Student: The target is an HTH domain protein from Halobacteria: MSELTRETEREILEILIAESPLGVMEIAKTAERHPITVDQTCARLHEKGYIHSRGRGRYEVTENGVRQI

The starting minibinder is: SEEEAAEAQAARELPGISPREQVLGLLRIILELPGGQVDVAKQLLRTTGKNVRRADPKYAKVADELIRLADSGANAKEIMRAAARIIEEALRIQ

Co-folded model of the target and the binder:
Amino acid sequence: MSELTRETEREILEILIAESPLGVMEIAKTAERHPITVDQTCARLHEKGYIHSRGRGRYEVTENGVRQI
Amino acid sequence: SEEEAAEAQAARELPGISPREQVLGLLRIILELPGGQVDVAKQLLRTTGKNVRRADPKYAKVADELIRLADSGANAKEIMRAAARIIEEALRIQ
Repeated sequence: MSELTRETEREILEILIAESPLGVMEIAKTAERHPITVDQTCARLHEKGYIHSRGRGRYEVTENGVRQI
Repeated sequence: SEEEAAEAQAARELPGISPREQVLGLLRIILELPGGQVDVAKQLLRTTGKNVRRADPKYAKVADELIRLADSGANAKEIMRAAARIIEEALRIQ
């Protein structure tokens, strides 16, 4: 896993800890990342159990996700 | 301009994501966009189309269809329907 990938994952987790639930477009605006980058990063975080879907394309951080920060 | 900034961002970020993942992400985002965000949808179609075309010749036809849709006069409902059809075709590429 590249350092950039880990950096993006951390950025998104920090955003969601502060402001969840958020959708991909809201996260992308705050992170200043392309929405596709955010979508793919969220998919990885979801697979790892660090975020979960709140419906309507929004995500919320899990307890395991919080522990990563 | 905003379009130039968006294209530069896509050119920096999207090459690291496989064409299939880009197309899946595009679908997820477009399906959840609030109504009336036609310009946002068109920008996403255009930037994703250009990048998958560059990344893999097998996506050239699908990429051109996405870009043509973005450059059309289509309204929000037409974009959603057409993009979904094009992306379903793209997901069948091996």

All structures and effects on binding here are computed predictions, not measurements. What do the binder substitutions G25K and R68D do?

Tutor: This mutant is predicted to bind much more weakly than the start, which remains our reference. In helix 2, G25 only grazes target I36, D39 and Q40. Lysine presses against all three and forms a salt bridge with D39, but may be too bulky there. Position 68, in helix 4, makes no lasting contact either way.

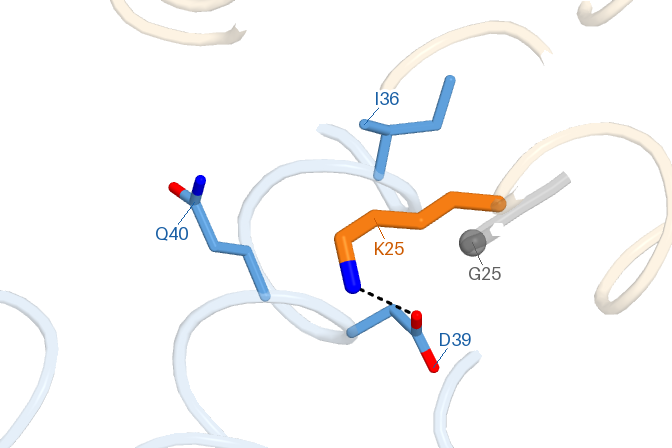
G25K beside target I36, D39 and Q40, with the old side chain gray, the new one orange and target residues blue. These views use one predicted model apiece and draw its polar contacts as dashes; the text follows the consensus of the predictions, so the two can differ.

Student: What about E32D with L44P?

Tutor: The pair is predicted to be harmful. Binder E32 rests against target R56 and G57, which the shorter aspartate misses. Position 44 still meets target P35, though proline may distort helix 3. Some contacts appear elsewhere, but binder R28 loses its salt bridge to target D39.

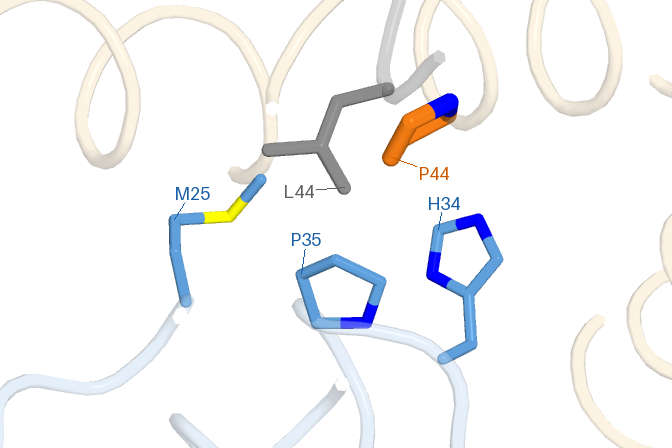
L44P near target M25, H34 and P35, with the old binder overlaid on the new pose.

Student: And A6L with E32N?

Tutor: By the model, this mutant is more likely to bind, and it becomes the reference. Leucine in helix 1 reaches target P35, where alanine has no steady contact. Asparagine keeps the contacts with target R56 and G57, so a negative charge seems unnecessary there.

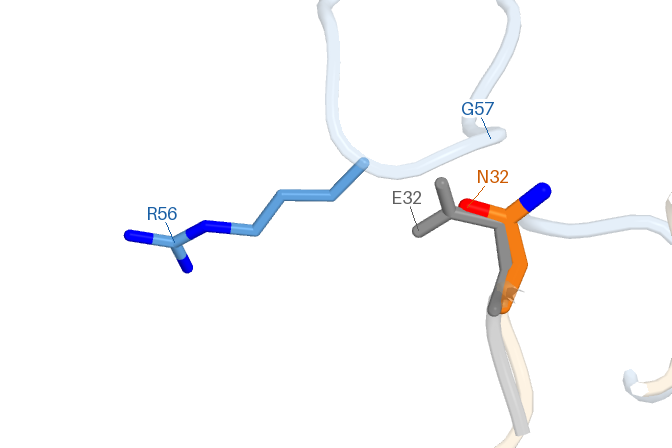
E32N beside target R56 and G57.

Student: How do L6E and I29R fare?

Tutor: They are predicted to be very harmful. Binder L6 touches target P35, while I29 nestles against V24, M25, P35, I36 and D39. The mutant cannot be placed reliably, plausibly because charged side chains suit this largely nonpolar patch poorly.

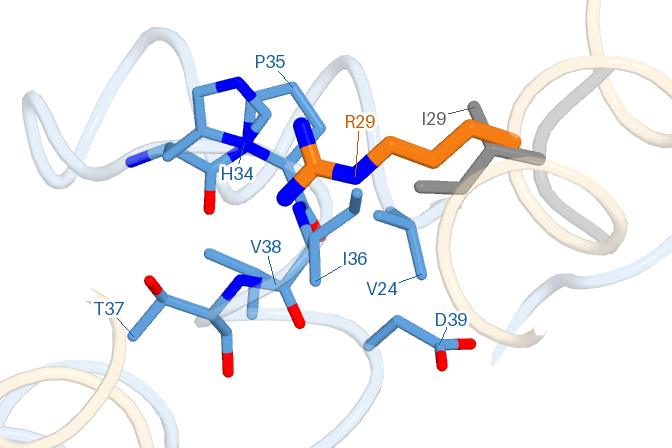
I29R overlaid on the earlier pose, among target V24 and H34 through D39.

Student: Suppose we take L6H and Q22Y?

Tutor: Predicted binding is much weaker. Histidine gives up leucine's contact with target P35. In helix 2, Q22 skims target I36, whereas tyrosine lies against both H34 and I36. Binder L14 loses target H34, so the ring may be crowding its neighbors.

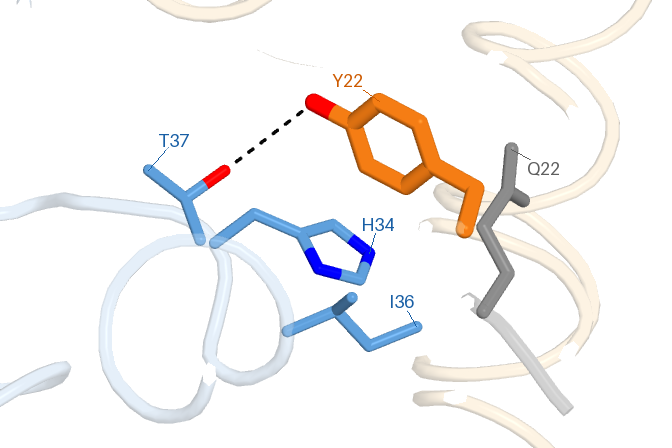
Q22Y beside target H34, I36 and T37.

Student: What happens with Q9Y and E13P?

Tutor: The model makes binding far less likely. Binder Q9 and E13 both lean on target R33 and H34, and E13 hydrogen-bonds to the H34 backbone and to T37. Tyrosine shifts to target E32, while proline loses all of glutamate's contacts and may also kink helix 1.

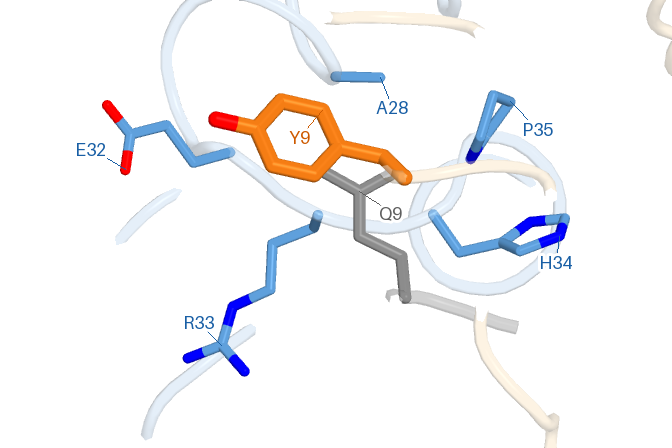
Q9Y near target A28, E32, R33, H34 and P35.

Student: And E13S with E21D?

Tutor: This mutant is predicted to bind more weakly. Serine keeps a hydrogen bond to target T37 but lets go of R33 and H34. Aspartate only brushes target Q40, which binder E21 rests against. Both replacements appear too short.

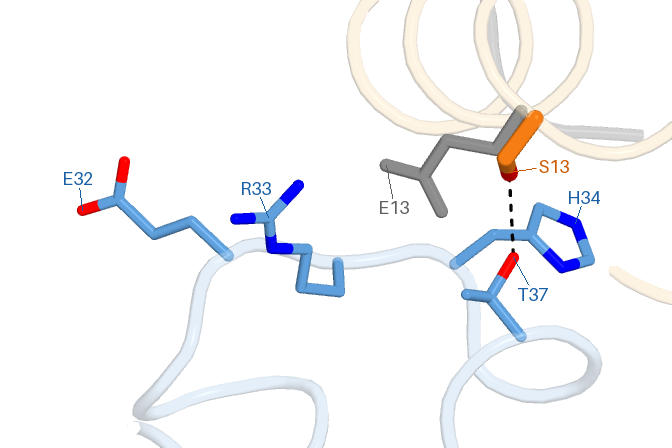
E13S near target E32, R33, H34 and T37.

Student: What about L6A and D71N?

Tutor: They are predicted to be harmless, with no real gain, so the reference stays. Alanine loses target P35 and just grazes H34, while position 71 in helix 4 stays off the interface. Binder Q9 and E21 regain hydrogen bonds, which may compensate.

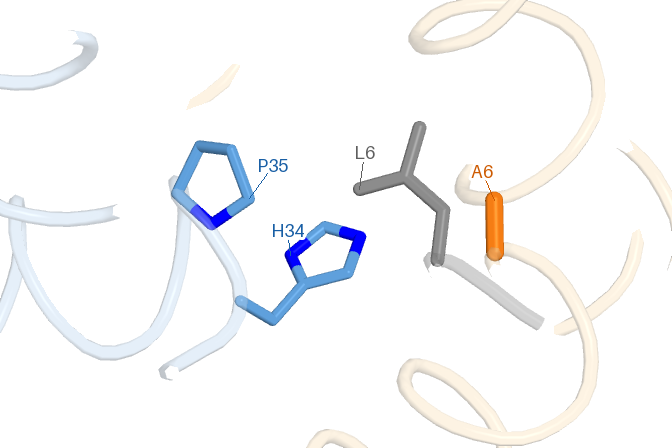
L6A beside target H34 and P35.

Student: And D71N paired with A10I?

Tutor: This mutant is predicted to bind more tightly, and both substitutions enter the reference. In helix 1, A10 hardly reaches target H34, while isoleucine settles against it, although binder L6, L14 and L44 lose some packing. N71 again contacts nothing on the target, so added nonpolar surface against H34 is a plausible explanation, though A10I is not tested alone.

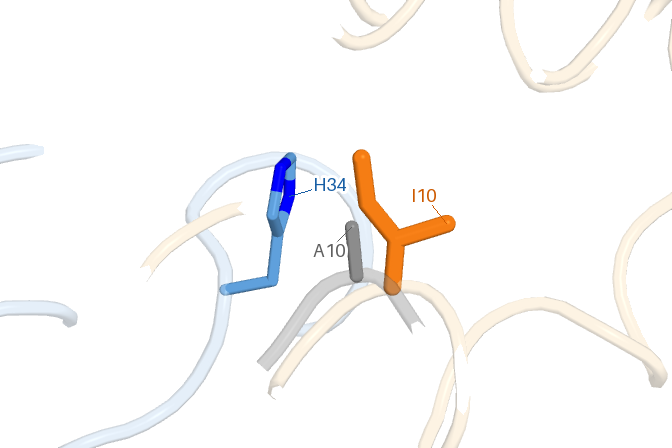
A10I beside target H34.

Student: How about Q9N with R28D?

Tutor: By the model, it is far less likely to bind. Position 9 keeps touching target H34. In helix 2, however, the salt bridge from R28 to target D39 gives way to neighboring negative charges, which probably repel. Binder N32 also loses target R56.

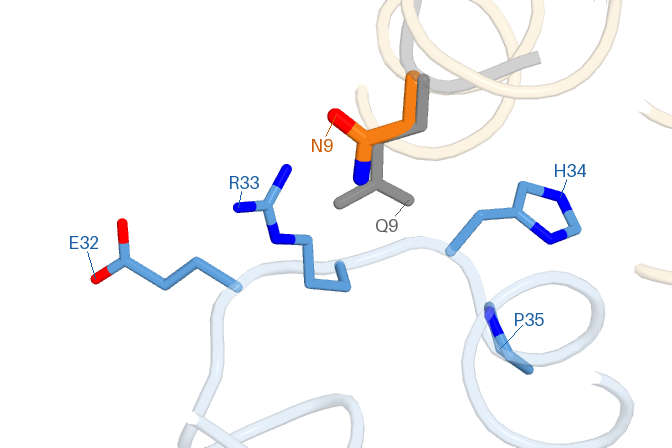
Q9N near target E32, R33, H34 and P35.

Student: What do Q9T and L14Y do?

Tutor: They are predicted to do great harm. In the reference, Q9 meets target H34 and L14 meets target I36; the mutant has no dependable bound arrangement. Tyrosine may not fit leucine's space, and threonine may weaken helix 1.

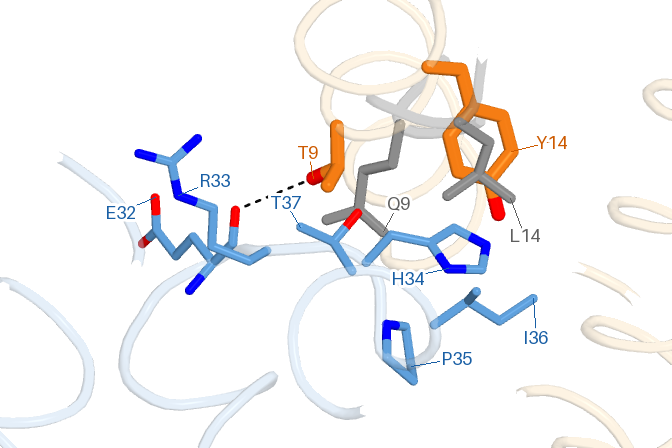
Q9T and L14Y with target E32 through T37.

Student: And I29Q with L33I?

Tutor: Much weaker binding is predicted. I29 covers the target patch around V24, P35 and I36, and loop residue L33 touches target M25. The mutant's placement is too uncertain to read contacts from, but polar glutamine, like arginine earlier, probably suits that patch badly.

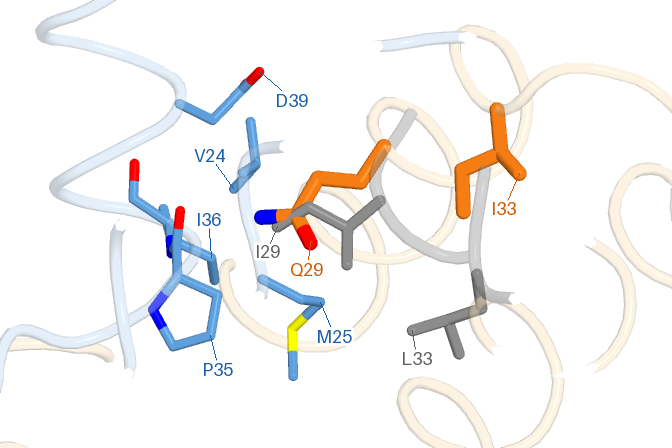
I29Q and L33I with target V24, M25, P35, I36 and D39.

Student: What about E13M and E21I?

Tutor: Binding becomes far less likely, by the model. Isoleucine sits more fully against target Q40 than glutamate does, but methionine loses the hold on target R33, H34 and T37. It has the length but no carboxylate, suggesting that hydrogen bonding matters at position 13.

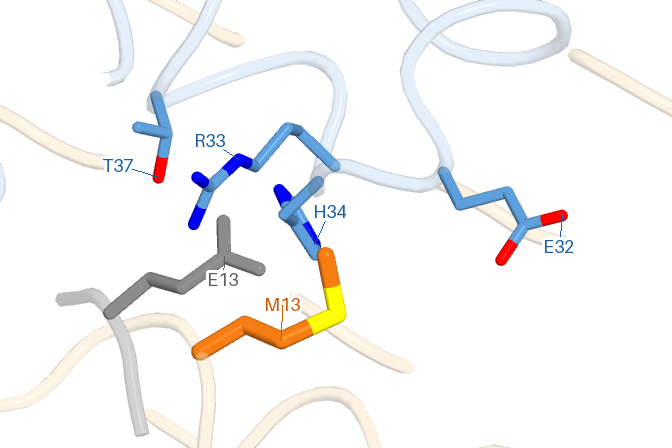
E13M near target E32, R33, H34 and T37.

Student: And E13D with L44F?

Tutor: The pair is predicted to be very harmful. Aspartate keeps the bond to the target's H34 backbone and gains a salt bridge with R33, but loses the T37 hydrogen bond. Phenylalanine presses on target M25, H34 and P35, which leucine only skims, while binder I10, R28 and I29 lose packing. Either substitution might pull the interface out of alignment.

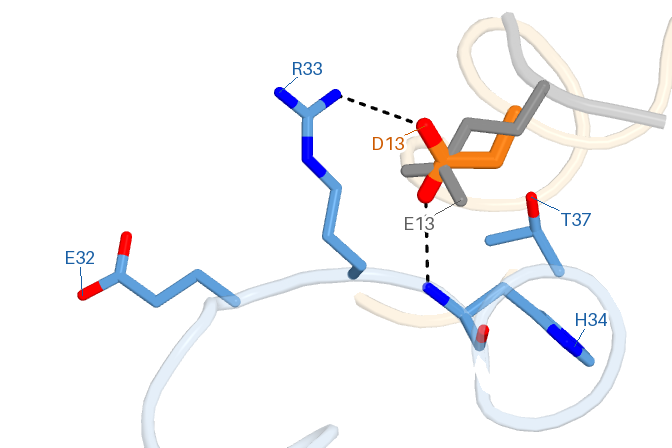
E13D near target E32, R33, H34 and T37.

Student: How do L14W and L33F fare?

Tutor: This mutant is predicted to bind far more weakly. The leucines contact target I36 and M25 respectively, and with aromatic rings in their place no trustworthy complex emerges. As with L14Y, excess bulk is a reasonable guess.

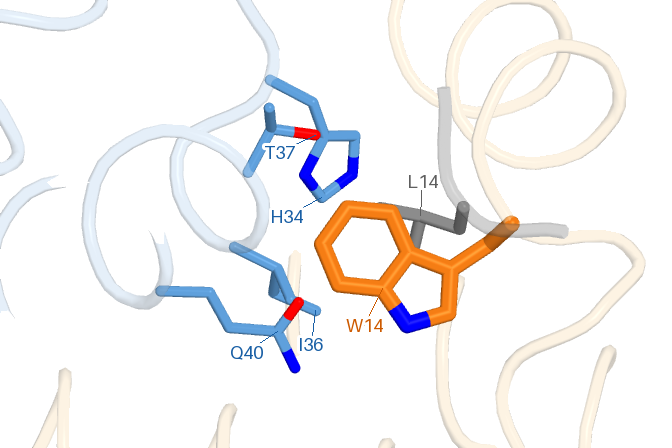
L14W with target H34, I36, T37 and Q40.

Student: What happens with E21R and G25S?

Tutor: They are predicted to be helpful, and this mutant becomes the reference. Arginine lies against target Q40, which glutamate scarcely reaches. Serine fills out glycine's faint contacts with target I36 and D39 and hydrogen-bonds to D39 and Q40. A small polar group may fit where lysine does not, though either substitution could supply the gain.

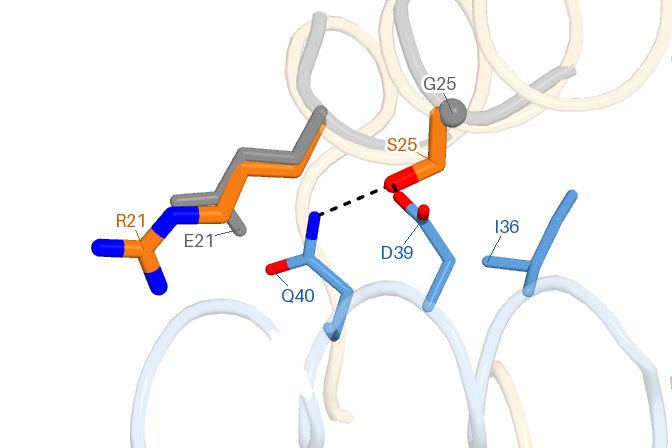
G25S and E21R beside target I36, D39 and Q40.

Student: And S25D with L26E?

Tutor: The prediction is much weaker binding. Aspartate keeps target I36 but loses serine's hydrogen bonds to D39 and Q40. Glutamate leans on target I36, which L26 only brushes. Two added acids near that nonpolar residue and the acidic D39 are probably unfavorable.

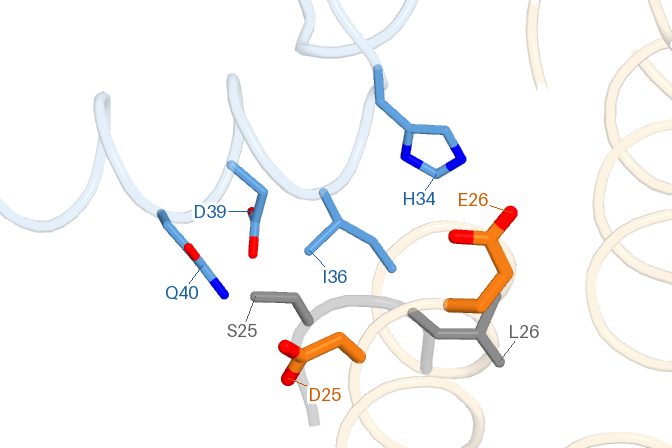
S25D and L26E near target H34, I36, D39 and Q40.

Student: What about I17V and R28N?

Tutor: By the model, this mutant is about as likely to bind, so the reference stands. In the loop, valine touches target Q40 more lightly than isoleucine. Asparagine replaces the salt bridge to target D39 with a hydrogen bond, suggesting that a neutral donor can serve.

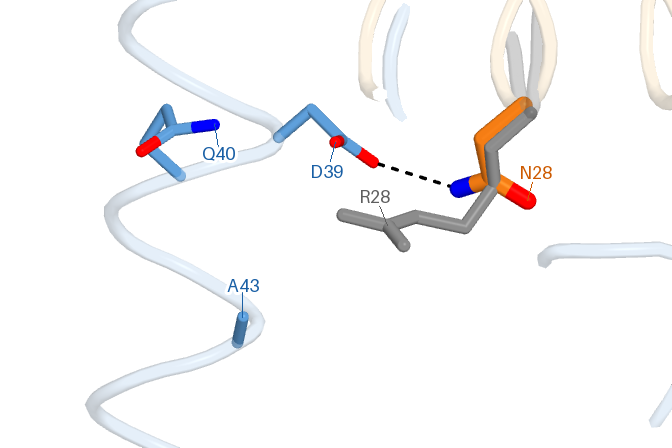
R28N near target D39, Q40 and A43.

Student: Which design is best overall?

Tutor: The one carrying A6L, A10I, E21R, G25S, E32N and D71N. It is predicted to bind much more tightly than the start, with a confidently modelled interface: SEEEALEAQIARELPGISPRRQVLSLLRIILNLPGGQVDVAKQLLRTTGKNVRRADPKYAKVADELIRLANSGANAKEIMRAAARIIEEALRIQ

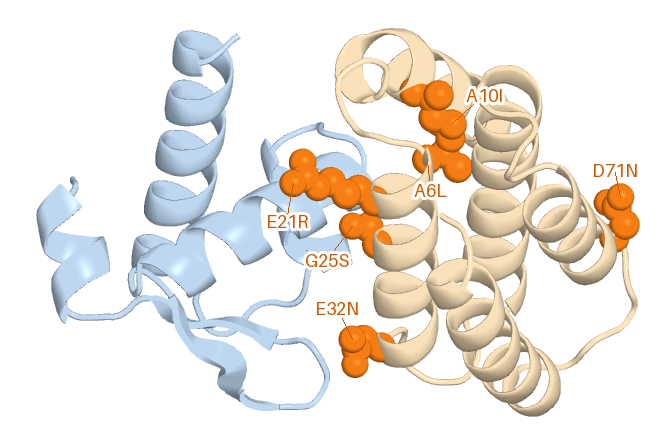
The final complex, with the target pale blue, the binder pale orange and side chains that differ from the start as orange spheres.

Student: So what does this target want from a binder?

Tutor: The substitutions come in pairs, so lessons about single positions are inferences. In helix 1, the predictions favor glutamate at 13, hydrogen-bonding to the target's H34 backbone and T37, with isoleucine at 10 against H34. They favor aliphatic side chains at 14, 29 and 33, covering target V24, M25, P35 and I36.

Facing target D39 and Q40, they favor a small hydrogen-bonding residue at 25, a donor such as arginine or asparagine at 28, and possibly arginine at 21. Neutral asparagine serves at 32, beside target R56 and G57.

They disfavor acids at 25 or 28, polar or charged residues at 29, large aromatics at 14, proline in the contacting helices, and every tested replacement of binder E13.